Mutations in a minibinder against an archaeal polymerase beta nucleotidyltransferase domain-containing protein

The target is a polymerase beta nucleotidyltransferase domain-containing protein from Archaea, or possibly one domain of it.

Target sequence: MTYGREAAVLSLAVGCLKDVFGPRLLAVMLFGSRARGDHRPDSDYDLLMLLEDYEAGPVEDYFTAYRALRPFRDATLKDTTVAVVSLSDLKKHLSSALLLNALFEGIIIYDPKGVLARMKEKLLARLEELGIRRERADWGYTWRVPRTVKVPFSITIDVDERPQRLNRTLVC

Starting binder sequence: MVKEQFERIRRDFRAFVKAFLRFDIGVNREDQKKKGRKFYRRIMKDFKELLKDITDENDREEAEDMERNFKVLYKSFMKMFR

All structures here are predicted, and every verdict on binding is computed from their interfaces rather than measured.

From what the model says, Arg10→Met + Ile25→Met likely diminishes binding greatly against the template, meaning the best design so far, here the starting binder. In the template, Arg10 on helix 1 only grazes target Val59 and Glu60. Loop residue Ile25 makes a backbone-to-backbone hydrogen bond with target Ser95 and nestles among target Ala97, Leu100, Trp143, Val145 and Phe153. The variant cannot be placed reliably, so its contacts are unknown. Flexible methionine may fit that hydrophobic pocket poorly, but neither mutation is isolated. Both are dropped.

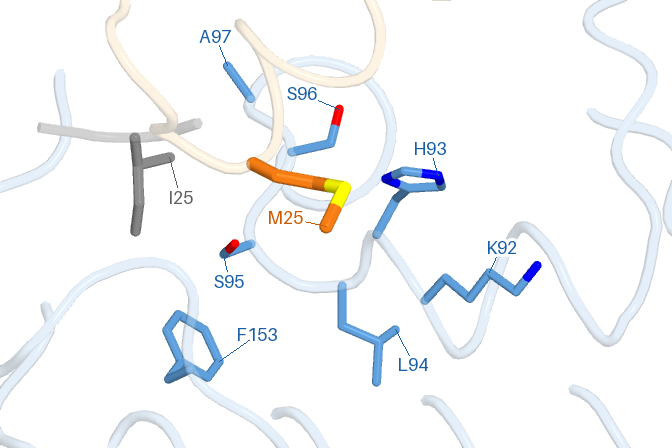
Ile25→Met laid onto the template's pose near target residues 92–97 and Phe153, with the old side chain gray, the new one orange and the target blue. Only one of the repeated predictions is pictured each time, with dashes for its possible hydrogen bonds; the text follows the consensus of the predictions, so the two can differ.

Arg10→Asn + Lys75→Phe, within the binding region, has a roughly neutral predicted influence on binding. Neither new side chain keeps a steady hold on the target, and the salt bridge from Lys75 on helix 3 to target Asp44 disappears. That bridge therefore seems dispensable here. The template stays.

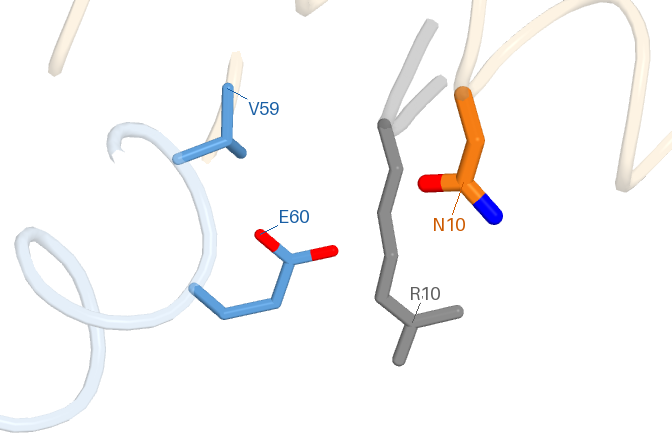
Arg10→Asn beside target Val59 and Glu60.

If the binder carries Phe13→Met + Asp24→Asn, it is expected to bind more strongly. On helix 1, Met13 keeps the phenylalanine's contacts with target Val59 and Phe63 but not Tyr62. In the loop, Asn24 retains the hydrogen bond to target Ser95 and shifts its packing from target Ser95 and Val151 to Pro152 and Phe153. It also bonds to the Phe153 backbone, plausibly because an amide can donate a hydrogen bond where a carboxylate cannot. Helix 3 trades several contacts, gaining a salt bridge from Lys79 to target Asp44. The mutations share the credit, and this variant becomes the template.

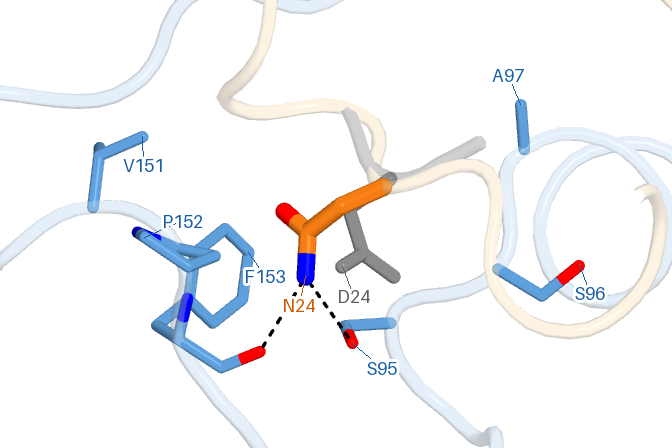
Asp24→Asn with target Ser95, Val151, Pro152 and Phe153.

Relative to the template, Met13→Phe + Asp65→Glu is predicted to bind worse. The restored Phe13 reaches target Tyr62 again, but on helix 3 the longer Glu65 merely rests against target Arg67, where Asp65 forms a salt bridge. Binder Asn24 also stops packing against target Phe153, and binder Met80 against target Ala83. Either the bulkier ring or the lost charge pairing could be responsible, and neither mutation is kept.

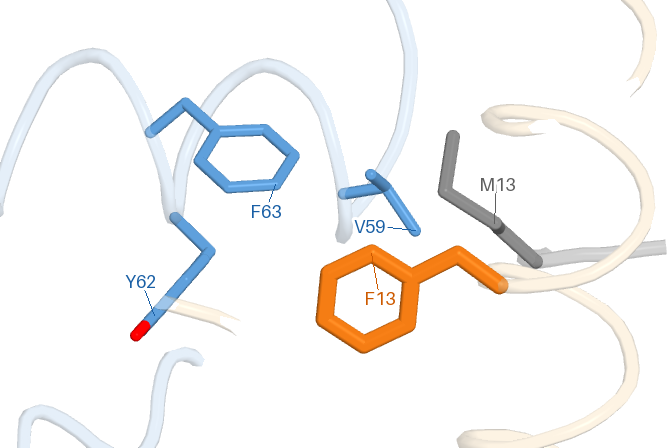
Met13→Phe among target Val59, Tyr62 and Phe63.

Upon Phe23→Tyr, the complex is predicted to form less readily. This loop residue keeps its backbone hydrogen bond with target Ala97 and now also leans on that residue. Meanwhile binder Phe81 loses target Ala97, and binder Met80 loses target Ala83. Accommodating the added hydroxyl may disturb the end of helix 3. Phe23 stays.

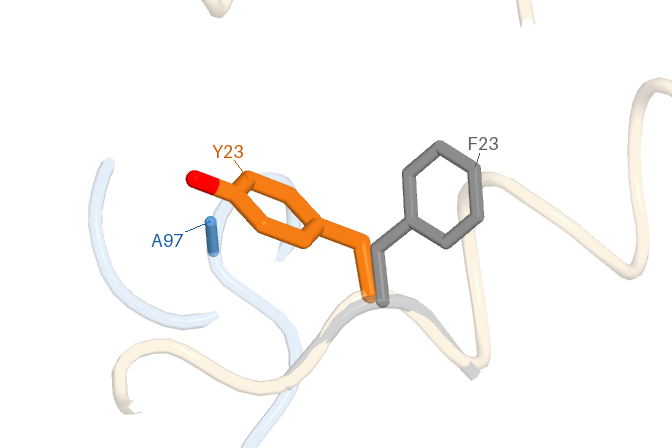
Phe23→Tyr next to target Ala97.

According to the model, Ile25→Leu likely diminishes binding. Leucine still meets target Ala97, Leu100, Trp143 and Val145, but loses both target Phe153 and the backbone hydrogen bond with target Ser95. The two side chains are isomers, so the pocket appears sensitive to shape, with isoleucine's branch near the backbone perhaps helping to seat the loop. Ile25 is retained.

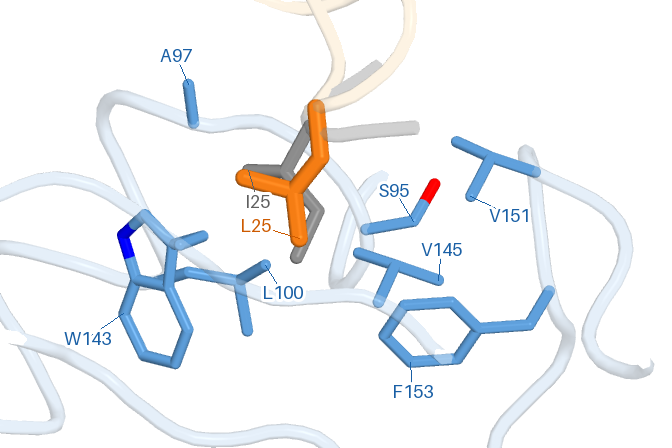
Ile25→Leu with target Ser95, Ala97, Leu100, Trp143, Val145 and Phe153.

Arg22→Val, in the binder's interface loop, is predicted to disfavor binding. Both residues only brush target His93, so the contacts do not explain the decline. The template keeps Arg22.

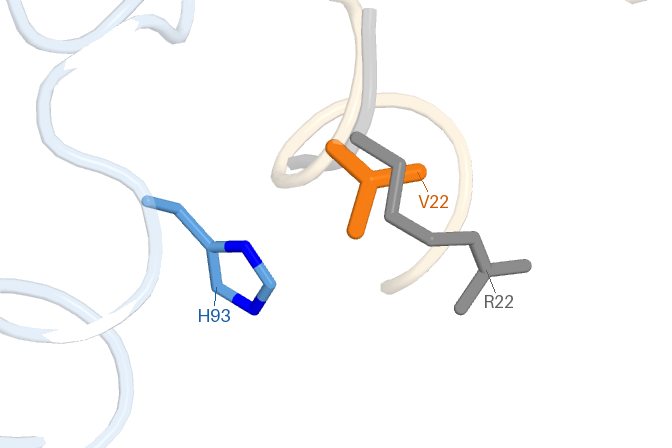
Arg22→Val beside target His93.

If the binder is mutated by Leu73→Ile + Ser76→Arg, it is expected to bind far less strongly. Both sites lie on helix 3. Ile73 still touches target Tyr62 but lacks the hydrogen bond that the Leu73 backbone makes to it. Arg76 keeps serine's contact with target Thr81 and adds a salt bridge to target Asp46, while binder Val72 loses target Tyr66. A long arginine or a beta-branched isoleucine may keep the helix from lying close, at a cost the new bridge does not repay. The pair is discarded.

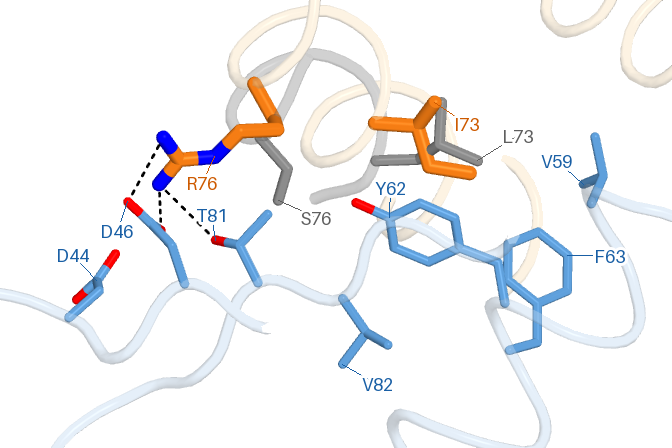
Leu73→Ile + Ser76→Arg with target Asp44, Asp46, Tyr62 and Thr81.

Compared with the template, Phe70→Tyr is predicted to bind much worse. Phe70, on helix 3, has only a glancing contact with target Phe63. Tyr70 has no consistent target contact, and the binder adopts a different pose. One possibility is that the hydroxyl upsets the binder's own packing, though the interface contacts cannot establish this. Phe70 remains.

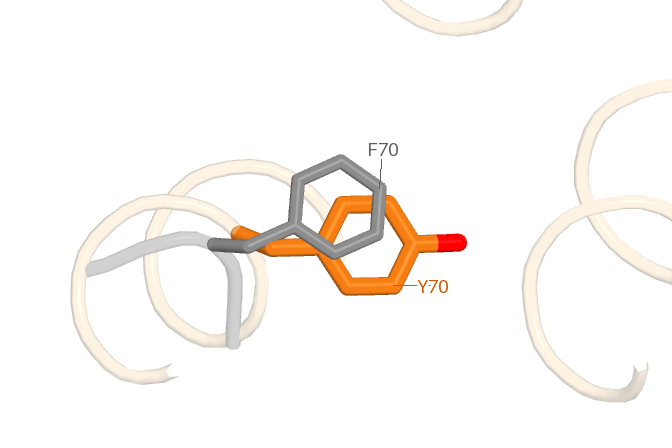
Phe70→Tyr, with the template binder laid onto the variant's pose.

With Arg82→Glu, the modelled complex forms about as readily. The binder's last residue skims target Trp139 and Tyr141 with either charge, which suggests that it contributes little. Binder Asn24 gives up its contacts with target Phe153 and settles against target Ser95, with no evident net cost. The template is unchanged.

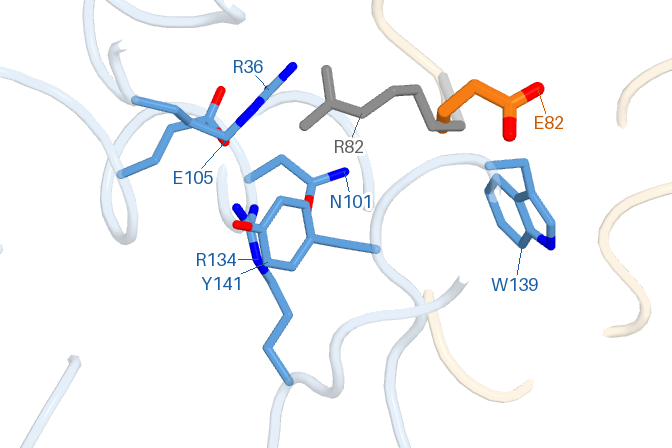
Arg82→Glu near target Asn101, Trp139 and Tyr141.

The model indicates that Val17→Leu likely enhances binding. On helix 1, Val17 hardly reaches target Pro58 and Val59, whereas leucine, one carbon larger, packs against Val59. Binder Met13 gains target Tyr62, binder Met66 gains target Phe63, and the backbone of binder Asn69 bonds to target Tyr62. Binder Val72, Phe77 and Met80 shed some packing, but a closer fit on this hydrophobic face of the target helix seems to outweigh that. This variant is the new template.

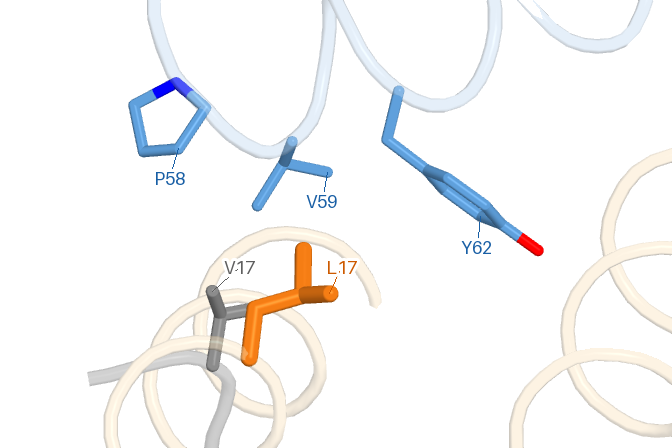
Val17→Leu with target Pro58, Val59 and Tyr62.

Glu62→Gln, on binder helix 3, is computed to disfavor binding. Neither side chain engages the target steadily. Elsewhere, binder Phe77 gains contact with target Leu98 as binder Phe20 loses it, an exchange that offers no clear explanation. Glu62 is kept.

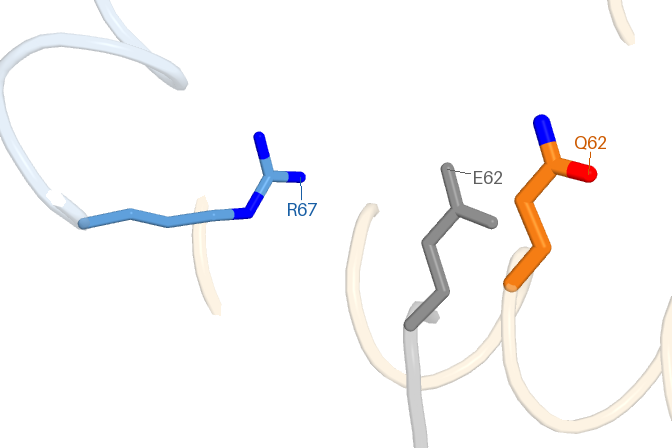
Binder Glu62→Gln with target Arg67.

If the binder takes Leu17→Gln + Asp65→Gly, it is predicted to bind much less strongly. Polar Gln17 lies against target Pro58 instead of Val59, and Gly65 loses the aspartate's faint contact with target Tyr66 and Arg67. Binder Met13 parts from target Tyr62, and binder Val72 from target Asp79. Poorer hydrophobic packing could contribute, as could glycine's tendency to destabilize a helix. Neither mutation is carried forward.

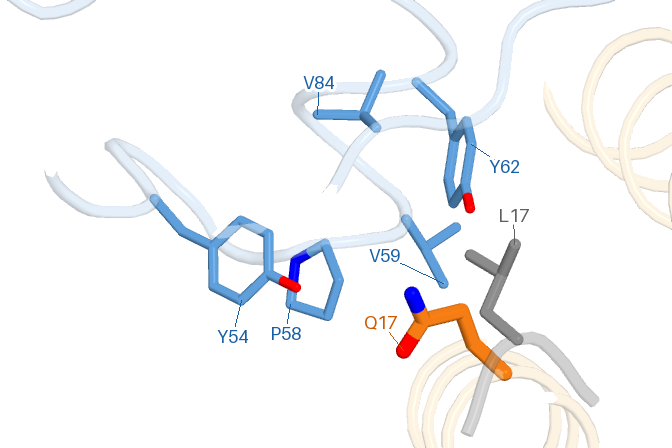
Leu17→Gln among target Tyr54, Pro58, Val59, Tyr62 and Val84.

Relative to the template, Arg10→Met + Leu17→Asn is expected to bind about the same. Asn17 also trades target Val59 for Pro58, while Met10 extends the arginine's contact with target Val59 to Glu60 and Phe63. A gain at one site may offset a loss at the other, or both may be small. Since Met10 and a polar residue 17 are tolerated together, suspicion in the earlier pairs leans toward Ile25→Met and Asp65→Gly, without proof. The template stands.

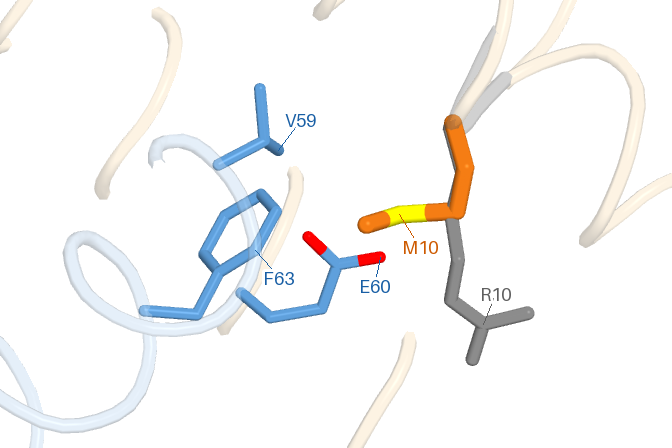
Arg10→Met beside target Val59, Glu60 and Phe63.

Upon Arg14→Val + Ile25→Trp, the complex is expected to form far less readily. Val14, on helix 1, touches target Val59 as the arginine does. Trp25 keeps target Ala97, Leu100 and Trp143 and reaches Trp139, but loses Val145, Phe153 and the backbone bond with Ser95. The indole seems too large to sit as isoleucine does, although Val14 may share the blame. Both mutations are dropped.

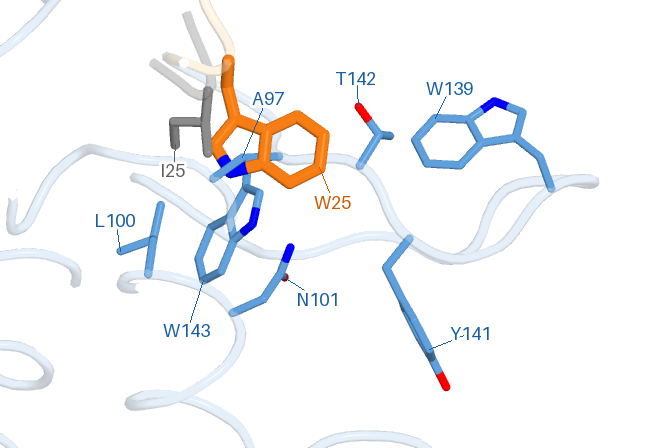
Ile25→Trp with target Ala97, Leu100, Trp139 and Trp143.

From what the model says, Lys79→Arg likely has no appreciable effect on binding. Lys79 on helix 3 pairs with target Asp44, and arginine's broader charged group bridges both Asp44 and Asp46. The extra pairing may do little more than repay the cost of taking charges out of water. Lys79 stays.

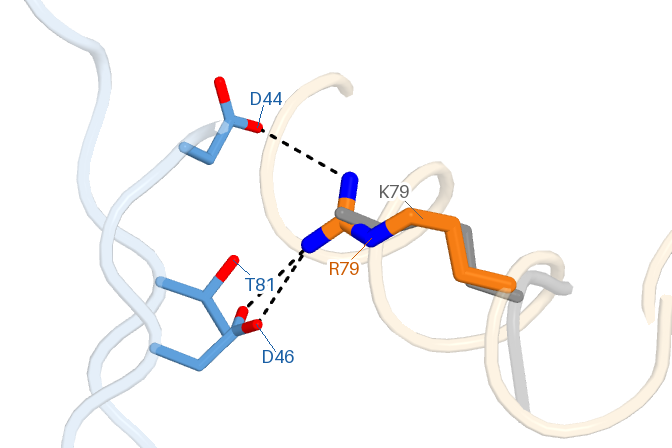
Lys79→Arg with target Asp44, Asp46 and Thr81.

Arg22→Phe + Asn69→Ala, within the binding region, is predicted to favor binding by a large margin. Arg22 rests only on target His93, whereas Phe22 spreads across target Val85, Asp89, His93 and Leu99, probably burying more nonpolar surface. On helix 3, Ala69 preserves the asparagine's backbone bond to target Tyr62 and its packing with Tyr62, Phe63 and Tyr66, using a smaller side chain that suits a helix better. Binder Leu21 cedes target Asp89 and His93, binder Leu17 gains target Pro58, and binder Ser76 bonds to target Thr81. Phe22 shows the more visible change, but the two contributions cannot be separated. Both mutations are kept.

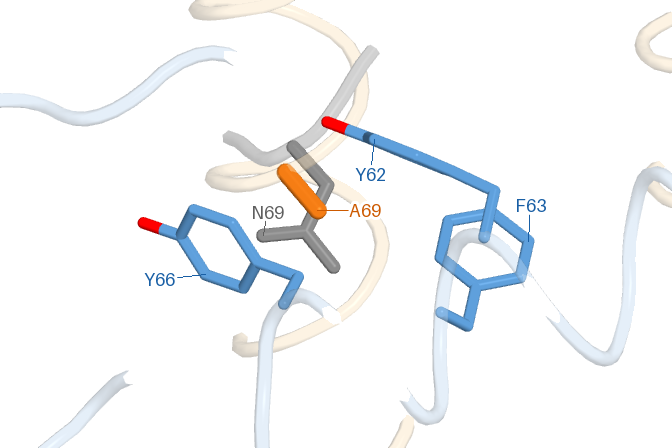
Asn69→Ala against target Tyr62, Phe63 and Tyr66.

This last variant is the best overall, carrying Phe13→Met + Val17→Leu + Arg22→Phe + Asp24→Asn + Asn69→Ala. Its interface is modelled with confidence, and it is predicted to bind far better than the starting binder.

Final binder sequence: MVKEQFERIRRDMRAFLKAFLFFNIGVNREDQKKKGRKFYRRIMKDFKELLKDITDENDREEAEDMERAFKVLYKSFMKMFR

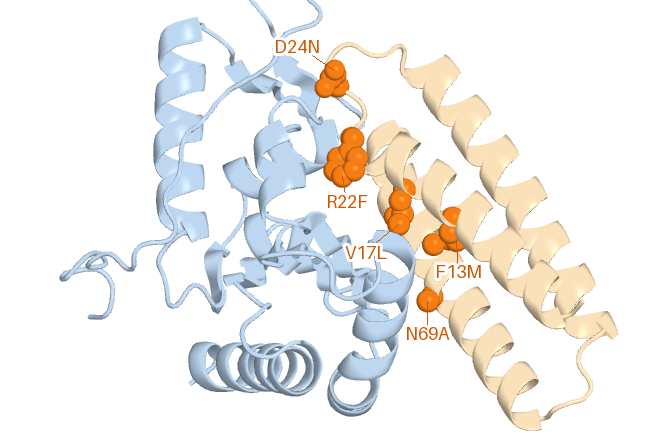
The whole final complex, with the target pale blue, the binder pale orange and the side chains that differ from the start as orange spheres.

The predictions favor a binder that fits closely on two largely hydrophobic areas. One is the target helix bearing Pro58, Val59, Tyr62, Phe63 and Tyr66, covered by binder Met13, Leu17, Met66, Ala69 and Leu73. Nonaromatic, nonpolar side chains suit this face, with leucine preferred to valine at 17. The other area receives the binder's loop: Phe22 lies by target Val85, His93 and Leu99, Asn24 bonds to target Ser95, and the backbones of Phe23 and Ile25 pair with target Ala97 and Ser95. Isoleucine at 25 is the best tried fit for the pocket around target Trp143, Val145 and Phe153. Of the retained mutations, only Leu17 is supported alone, while Met13 with Asn24, and Phe22 with Ala69, are supported as pairs.

The predictions argue against replacing binder Ile25, adding a hydroxyl to Phe23 or Phe70, or placing valine at 22 or glutamine at 62. They also disfavor the binder pairs Phe13 with Glu65, Gln17 with Gly65, and Ile73 with Arg76. Salt bridges to target Asp44 and Asp46 appear to offer little leverage, so the predicted advantage lies mainly in well-shaped nonpolar packing that leaves the backbone hydrogen bonds intact.